Residue by residue: redesigning a nanobody against an Asp23/Gls24 family protein

Our target is an Asp23/Gls24 family envelope stress response protein from Mycoplasmatota, possibly one domain of it: MEHVSVNTKMNFSFNVELKVIREAILSIQKKINTIKFDKNFLLLLNSPKTNVSISMNYKIKNIKDFAFETKRLIFLIEQKVFSLINTKPININLVFEGIINENQ
The starting nanobody, numbered straight through from its first residue, is the first reference, meaning the running best: EVQLQESGGGLVQAGGSLRLSCAASGSLFNVIATGWYRQAPGKQREVVAVISRRGNPLYVDSVKGRFTISRDNAKNTVYLQMNSLKPEDTAVYYCNVLRIRRGFVEEWGKGTLVTVSS

The two are predicted to dock like this:
């Protein structure tokens, strides 16, 4: 079971499972209908197991809000990761795929 | 550290065409998309077109069918072909790059003026 080791200033550490980090990021989707991201996004552990990188495909509802929605998604991912491991992710790679499907 | 230089603006009569270019210099990492925005006098800057890292273009409704965004990765240059120009297209056009480097980063050019006379 893969985990991030989080060091504290009290000279001890605790572990955060990648599963927990993934679920926290997925929870963003439940609160926002103007962004749709791939639930199978890539979550990668760094070599020393102290942080993660994220690679995610996403769509937005309206092109007029493209920059705003992209900034908001990055911020929310950073906040979710920070709340669990007390640092921002090493890297977020976003792949913009267009407008949320309107032909259903 | 990244500089964007627009060119190709000018004065054109309604119905005419212009091609804008945006050359990027410096190191570009983690690019999400590049695009064109415009700002008419007294109005807020608005998106015109974006092209994703994968090359998929998107347009606002007011320019669909008239404008084409494209990219030449070998030259680090993004283009906006503007056809069937209207007086309401008059604005300063800005090139933009969205990327991530320790958070959200927007890079802007200095703009190029497009004036469409009736």
């Amino acid at each position: 079971m893969e985990h991030v080791s989080v060091n504290t200033k009290m000279n001890f550490s605790f572990n955060v499972e990648l599963k927990v980090i993934r679920e926290a990021i997925l929870s963003i989707q439940k609160k926002i209908n103007t962004i749709k991201f791939d639930k199978n996004f890539l979550l990668l552990l760094n070599s020393p197991k102290t942080n993660v990188s994220i690679s995610m495909n996403y769509k937005i509802k309206n092109i007029k809000d493209f920059a705003f929605e992209t900034k908001r998604l990055i911020f929310l991912i950073e906040q979710k990761v920070f709340s669990l491991i007390n640092t921002k992710p090493i890297n977020i790679n976003l792949v913009f795929e267009g407008i949320i499907n309107e032909n259903q | 550290e990244v500089q964007l230089q627009e060119s190709g603006g000018g004065l054109v009569q309604a119905g005419g065409s212009l091609r804008l270019s945006c050359a990027a210099s410096g190191s570009l990492f983690n690019v999400i998309a590049t695009g064109w925005y415009r700002q008419a006098p007294g109005k807020q800057r608005e998106v015109v077109a974006v092209i994703s890292r994968r090359g998929n273009p998107l347009y606002v409704d007011s320019v669909k069918g008239r404008f084409t965004i494209s990219r030449d990765n070998a030259k680090n240059t993004v283009y906006l072909q503007m056809n069937s120009l209207k007086p309401e297209d008059t604005a300063v056009y800005y090139c933009n790059v969205l990327r991530i480097r320790r958070g959200f980063v927007e890079e802007w050019g200095k703009g190029t003026l497009v004036t469409v006379s009736s």
Every structure and every binding outcome here comes from a prediction model; nothing has been measured.

1. The first candidate carries two replacements, I to R at position 32 and G to K at position 103. Their joint effect on binding, judged against the reference, is predicted to be a large reduction. In the reference, the binder's I32, in CDR1, sits against the target's Y58 and L94, while G103, in CDR3, grazes I74 and E78. The model no longer places either new side chain with confidence. A charged arginine probably suits that greasy spot poorly, but the pair cannot be separated. The reference stays.

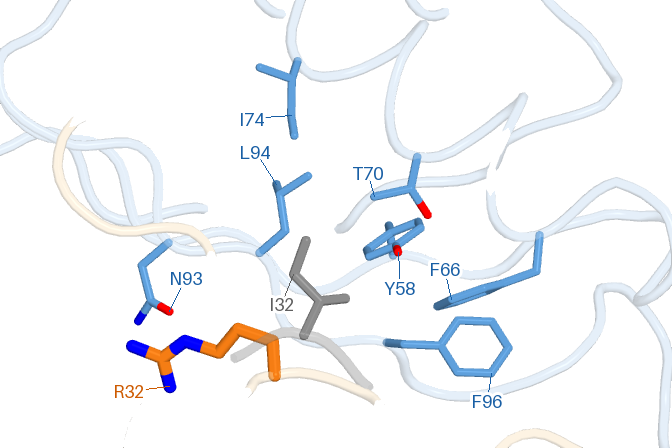
Close-up of I to R at position 32 near the target's Y58, L94 and F96, with the old side chain gray, the new one orange and the target's residues blue. Dashes in these pictures mark polar contacts in a single prediction; the discussion ignores those that don't recur across predictions.

2. Next comes L to I at position 98, in CDR3. Binding with this replacement is predicted to improve. Both side chains rest on the target's F66 and A67, so the listed contacts at this position do not change; the binder's I32 even gives up Y58. Perhaps isoleucine's different shape fills the space better, though the contacts alone don't show it. I98 is carried forward, and this design becomes the reference.

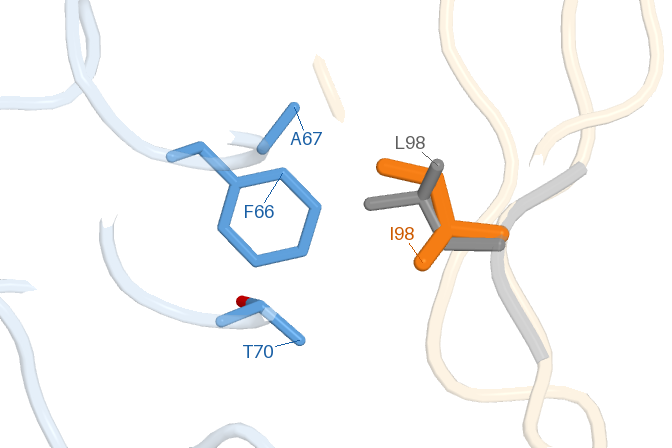
Close-up of L to I at position 98, with the target's F66, A67 and T70.

3. Now G to A at position 103, on its own. As far as binding the target goes, this replacement is predicted to be strongly detrimental. G103 only skims the target's I74 and E78, and the alanine keeps no lasting contact with either. The change adds a single methyl group, so one inference is that this part of CDR3 has little room for a side chain. The lost contacts are too slight to explain so large a drop. The reference keeps its glycine.

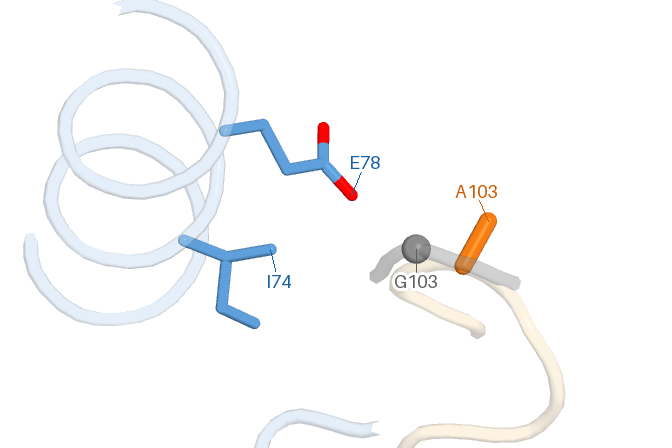
Close-up of G to A at position 103, with the target's I74 and E78.

4. This candidate pairs L to I at position 58, in CDR2, with F to E at position 104, in CDR3. It yields a binder that, compared to the reference, is predicted to grip the target far less firmly. I58 keeps F96, G98 and I99 and adds I63. F104 had lain across the target's A67, T70, K71 and I74; E104 holds none of them. Trading a large aromatic ring for a charged side chain is the likelier cost, though the two edits arrive together. Neither is kept.

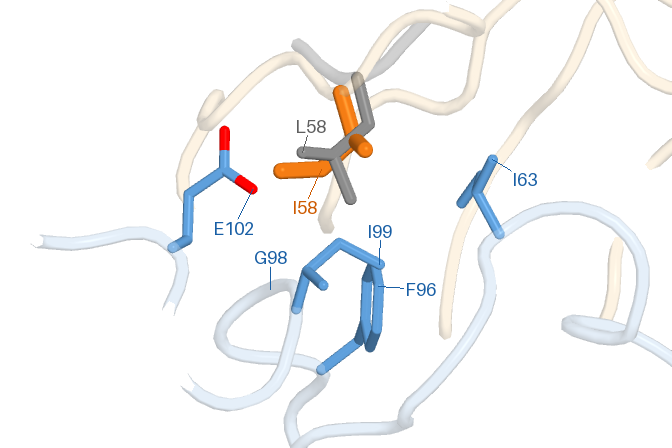
Close-up of L to I at position 58, with the target's I63, F96, G98 and I99.

5. Back to position 98, this time I to N alone. With asparagine in place, binding to the target is predicted to be far weaker than for the reference. I98 touches the target's F66 and A67; N98 keeps only F66. Nearby, the binder's I32 lets go of L94 and V50 lets go of F66. A polar amide is probably a poor substitute for a greasy side chain here. I98 stays in the reference.

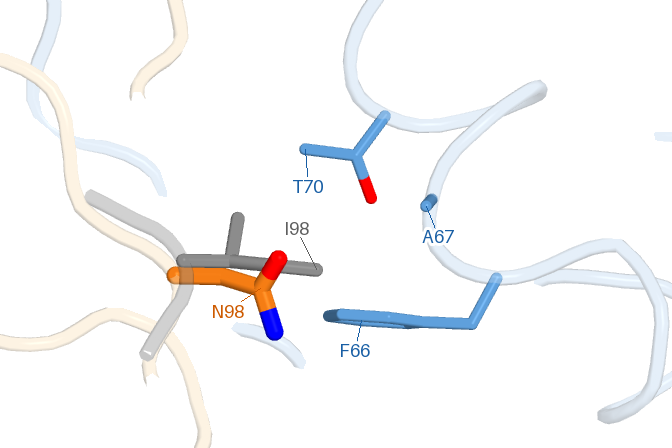
Close-up of I to N at position 98, with the target's F66, A67 and T70.

6. Here I becomes L at position 32, in CDR1. Regarding the target, this variant is predicted to be a worse binder than the reference. Locally it looks generous: I32 touches only L94, whereas L32 reaches F66, L94 and V95. Elsewhere, though, R54 loses V95, I98 loses A67 and I100 loses I92. Leucine is as greasy as isoleucine but shaped differently, so the neighbors may have had to shift. The reference keeps I32.

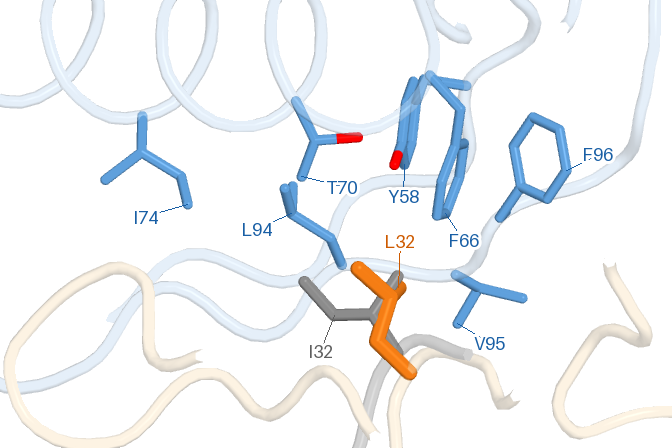
Close-up of I to L at position 32, with the target's F66, L94 and V95.

7. Two replacements again: I to V at position 32 and I to T at position 98. The effect of this pair on binding, judged against the reference, is predicted to be a large reduction. The originals cover the target's L94 from CDR1 and F66 and A67 from CDR3. Neither new side chain gets a trustworthy placement. Valine is smaller and threonine more polar, so both probably give up greasy contact, but we can't say which matters more. Both isoleucines remain.

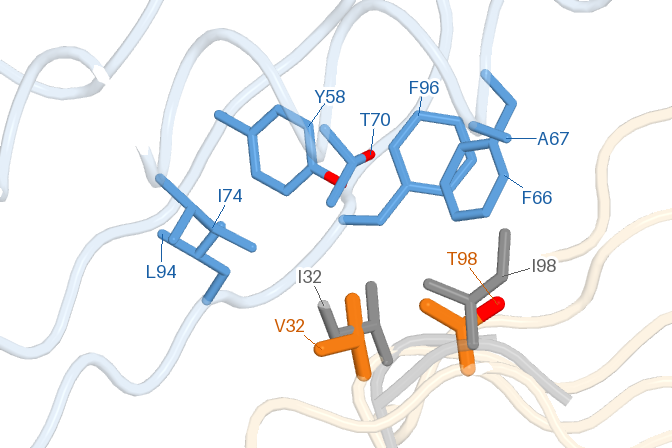
Close-up of I to V at position 32 and I to T at position 98, with the target's F66, A67 and L94.

8. In CDR2, S becomes H at position 52 and R becomes T at position 53. Binding with this pair is predicted to worsen greatly. In the reference, both residues touch the target lightly, S52 at F96 and R53 at N93, L94 and V95. The model gives no reliable position for either replacement. Histidine is bulkier than serine, and threonine is shorter than arginine and uncharged; either change could hurt. The reference is unchanged.

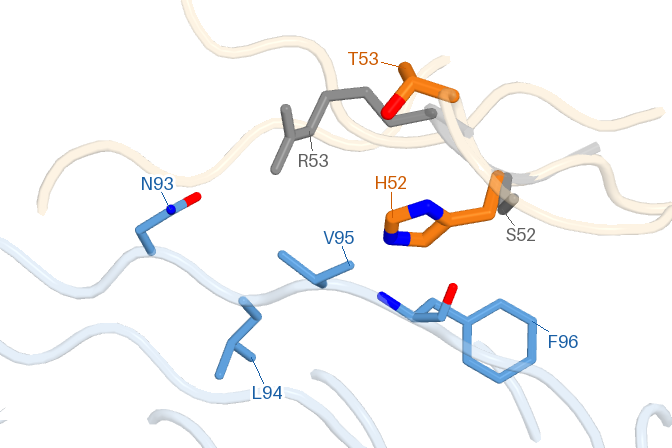
Close-up of S to H at position 52 and R to T at position 53, laid onto the earlier design's pose, with the target's N93, L94, V95 and F96.

9. This candidate combines L to F at position 58 with I to N at position 98. As far as binding the target goes, the pair is predicted to be neutral. F58 keeps L58's contacts with F96, G98 and I99 and adds I63. N98 again holds F66 but not A67, and contacts by I32, V47 and V50 fall away. Asparagine alone was predicted to be very costly, so the larger, aromatic F58 probably offsets much of that. With no net gain, the reference stays.

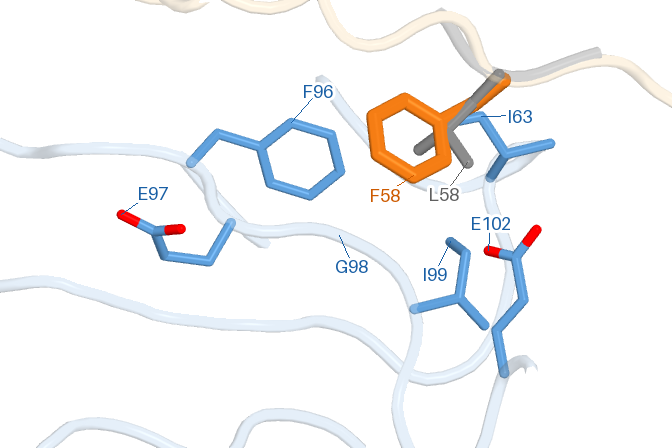
Close-up of L to F at position 58, with the target's I63, F96, G98 and I99.

10. Now L to F at position 58 comes with N to K at position 56, also in CDR2. The pair yields a binder that, compared to the reference, is predicted to grip the target more firmly. N56 has no lasting contact; K56 forms a salt bridge with the target's E102, positive against negative. F58 adds I63 to F96, G98 and I99, while V47 loses I63. Either edit could contribute. Both are carried forward into the new reference.

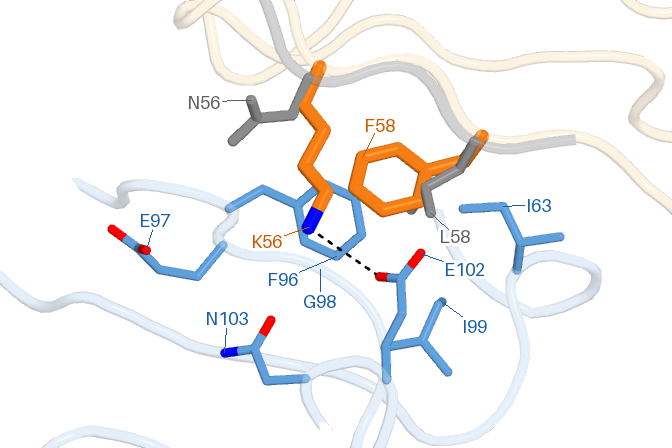
Close-up of N to K at position 56 and L to F at position 58, with the target's I63, F96, I99 and E102.

11. The next pair is V to D at position 50, in CDR2, and G to N at position 103, in CDR3. With both in place, binding to the target is predicted to be far weaker than for the reference. V50 sits on the target's I63 and F66, and G103 brushes I74 and E78. Neither replacement is placed with confidence. A negative charge facing two greasy residues is an unpromising match, but asparagine at 103 may share the blame. The reference holds.

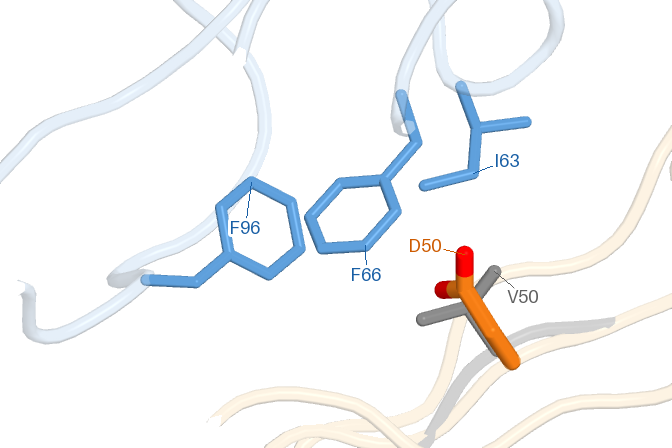
Close-up of V to D at position 50, laid onto the earlier design's pose, with the target's I63, F66 and F96.

12. S to W at position 52 joins F to D at position 104. Regarding the target, this variant is predicted to be a far worse binder than the reference. S52 lightly touches F96, and F104 covers A67, T70, K71 and I74; the model settles on no dependable pose for W52 or D104. Aspartate, like the glutamate tried earlier, swaps a greasy ring for a negative charge, probably a loss here. Tryptophan's bulk may also matter. Neither edit is kept.

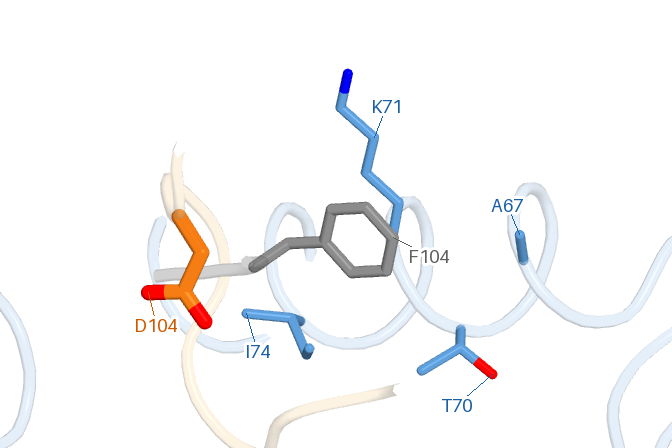
Close-up of F to D at position 104, laid onto the earlier design's pose, with the target's A67, T70, K71 and I74.

13. A becomes I at position 33, in CDR1, and Y becomes R at position 59, in CDR2. The effect of the pair on binding, judged against the reference, is predicted to be a large reduction. I33 keeps A33's contact with F66 and gains F96, yet V50 loses F66. Y59's slight touch on I63 disappears with R59. Isoleucine's extra bulk may crowd V50, but the two edits can't be told apart. The reference stays.

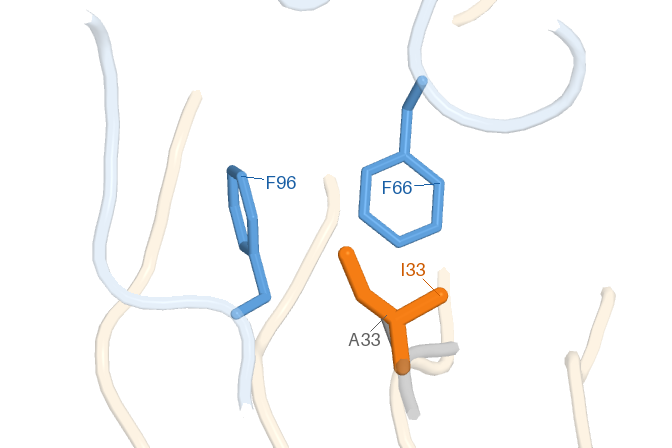
Close-up of A to I at position 33, with the target's F66 and F96.

14. Here K goes back to N at position 56, and I becomes L at position 100, in CDR3. Binding with this pair is predicted to worsen. N56 gives up the salt bridge with the target's E102. I100 touches I74, I92 and L94; L100 keeps I74 and L94 but exchanges I92 for N93. Losing a charge pair is a plausible cost, though the leucine may contribute. K56 and I100 remain.

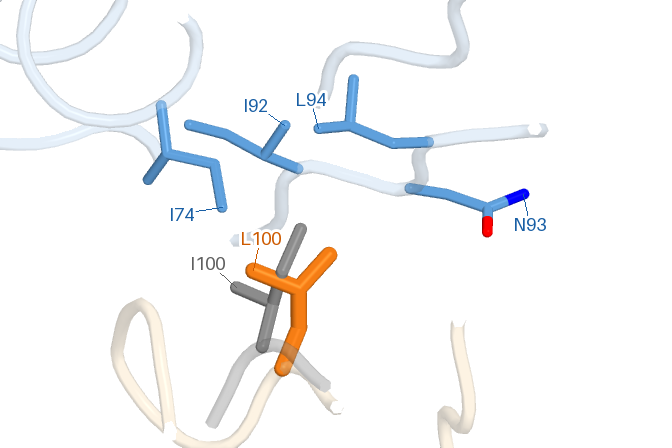
Close-up of I to L at position 100, with the target's I74, I92, N93 and L94.

15. Two CDR3 replacements: I to V at position 98 and I to Y at position 100. As far as binding the target goes, the pair is predicted to be beneficial. V98 keeps F66 but loses A67. Y100 trades L94 for E78 and N91 while holding I74 and I92, and it hydrogen-bonds to E78. The binder's N30 also gains a hydrogen bond to N91. Tyrosine offers both an aromatic ring and a polar hydroxyl, a likely advantage. Both edits go forward in the new reference.

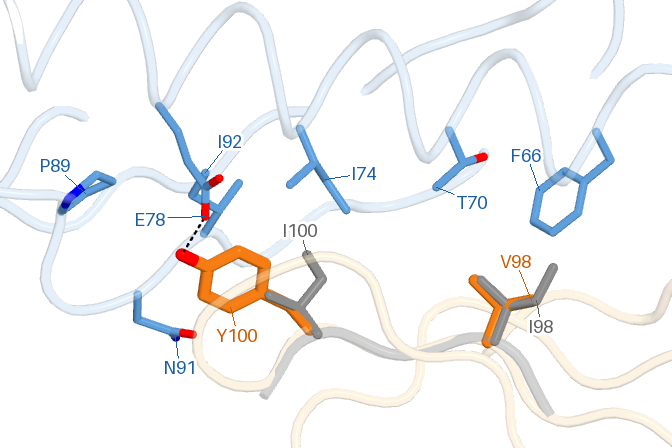
Close-up of I to V at position 98 and I to Y at position 100, with the target's F66, I74, E78, N91 and I92.

16. F to E at position 58 arrives with Y to V at position 100. The pair yields a binder that, compared to the reference, is predicted to grip the target less firmly. E58 still touches I63, F96 and G98, and adds I99. V100 keeps only I74, losing E78, N91 and I92 along with the hydrogen bond, and N30 loses its bond to N91. Valine's smaller, nonpolar side chain can't replace tyrosine's contacts, though E58 may also cost something. The reference stays.

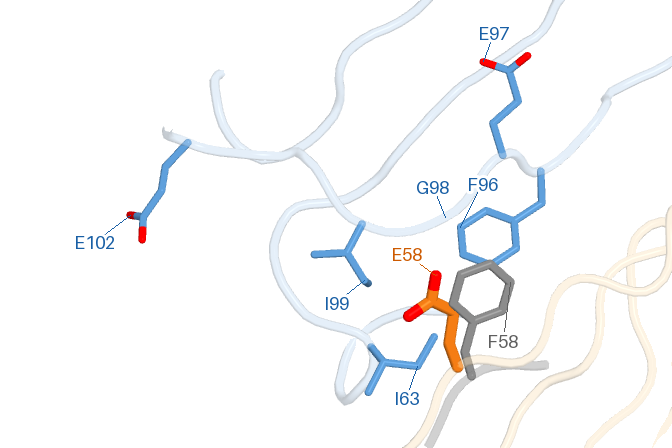
Close-up of F to E at position 58, with the target's I63, F96, G98 and I99.

17. N becomes G at position 30, in CDR1, and Y becomes L at position 100. With both in place, binding to the target is predicted to be far weaker than for the reference. G30 cannot keep N30's hydrogen bond to N91. L100 holds I74 and regains L94, but loses E78, N91 and I92. R53's hydrogen bond to N93 goes too. Lost polar contacts are a reasonable suspect, with the blame shared between the edits. N30 and Y100 stay.

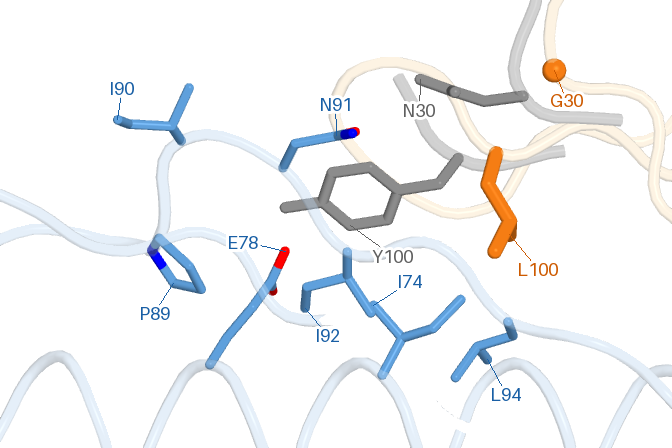
Close-up of N to G at position 30 and Y to L at position 100, with the target's I74, E78, N91, I92 and L94.

18. S to R at position 52 is tried alone. Regarding the target, this variant is predicted to be a far worse binder than the reference. Yet R52 touches F96 and E97 and hydrogen-bonds to the backbone of E97, more than S52 manages. Meanwhile R54 loses V95, F104 loses A67, and I32 swaps Y58 for T70. The long side chain may disturb its neighbors, but the contacts don't fully account for the size of the drop. S52 remains.

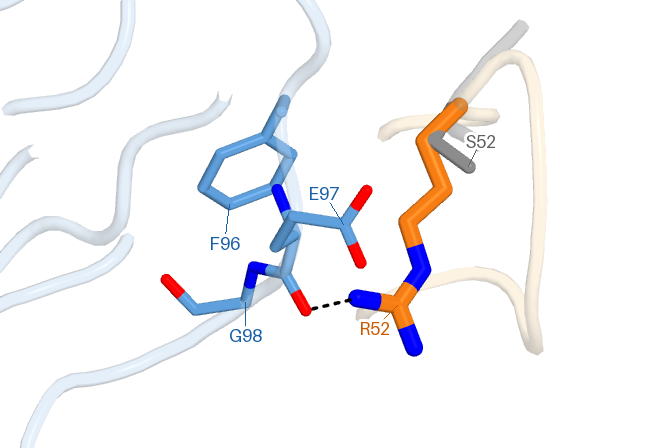
Close-up of S to R at position 52, with the target's F96, E97 and G98.

19. This candidate has A to G at position 33 and F to T at position 58. The effect of the pair on binding, judged against the reference, is predicted to be neutral. G33 just grazes F66, and T58 keeps I63, gains I99 and loses F96 and G98. New contacts appear nearby: I32 with T70, V47 with I63 and V50 with F96. These may offset what the smaller side chains give up. The reference is not replaced.

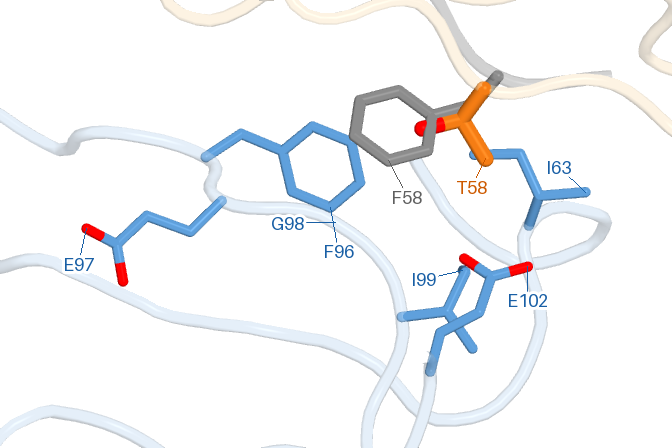
Close-up of F to T at position 58, with the target's I63, F96, G98 and I99.

The overall best is therefore the reference set by candidate 15, with K56, F58, V98 and Y100 in place of the starting N, L, L and I. It is predicted to bind far better than the starting design: EVQLQESGGGLVQAGGSLRLSCAASGSLFNVIATGWYRQAPGKQREVVAVISRRGKPFYVDSVKGRFTISRDNAKNTVYLQMNSLKPEDTAVYYCNVVRYRRGFVEEWGKGTLVTVSS

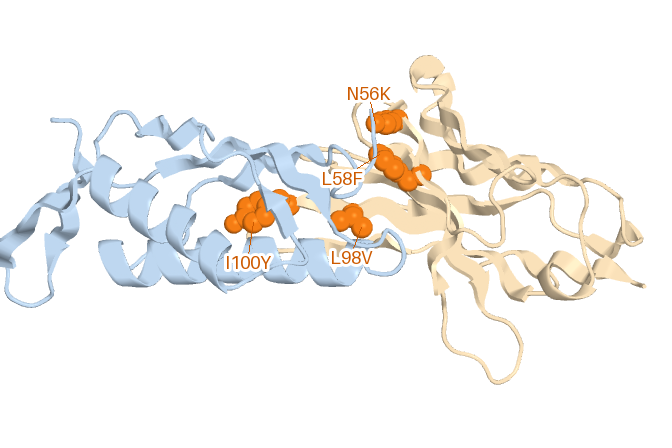
The whole final complex, target pale blue and binder pale orange, with the side chains that differ from the start as orange spheres.

So what does this target want from a binder? The predictions favor a greasy CDR3 anchored by an aromatic F104 over A67, T70, K71 and I74; both acids tried there came in badly failing pairs. Position 98 favors a compact, branched greasy residue against F66, isoleucine or valine, rather than asparagine. Position 100 seems to favor tyrosine, which pairs greasy contact with a hydrogen bond to E78, although it was only ever changed alongside another residue.

In CDR1, I32 looks best left alone, since even leucine is predicted to cost binding. In CDR2, K56 can answer E102's negative charge. F58 belongs to the improving pair, but threonine's neutral showing, alongside G33, says the ring is not strictly required. V50 should probably stay greasy beside I63 and F66.

Finally, the predictions advise against bulk where the binder is small. Arginine at 52 and alanine at 103 each fail badly alone, so S52 and G103 are worth keeping. R52 also teaches a broader lesson: a new contact is no guarantee of better predicted binding.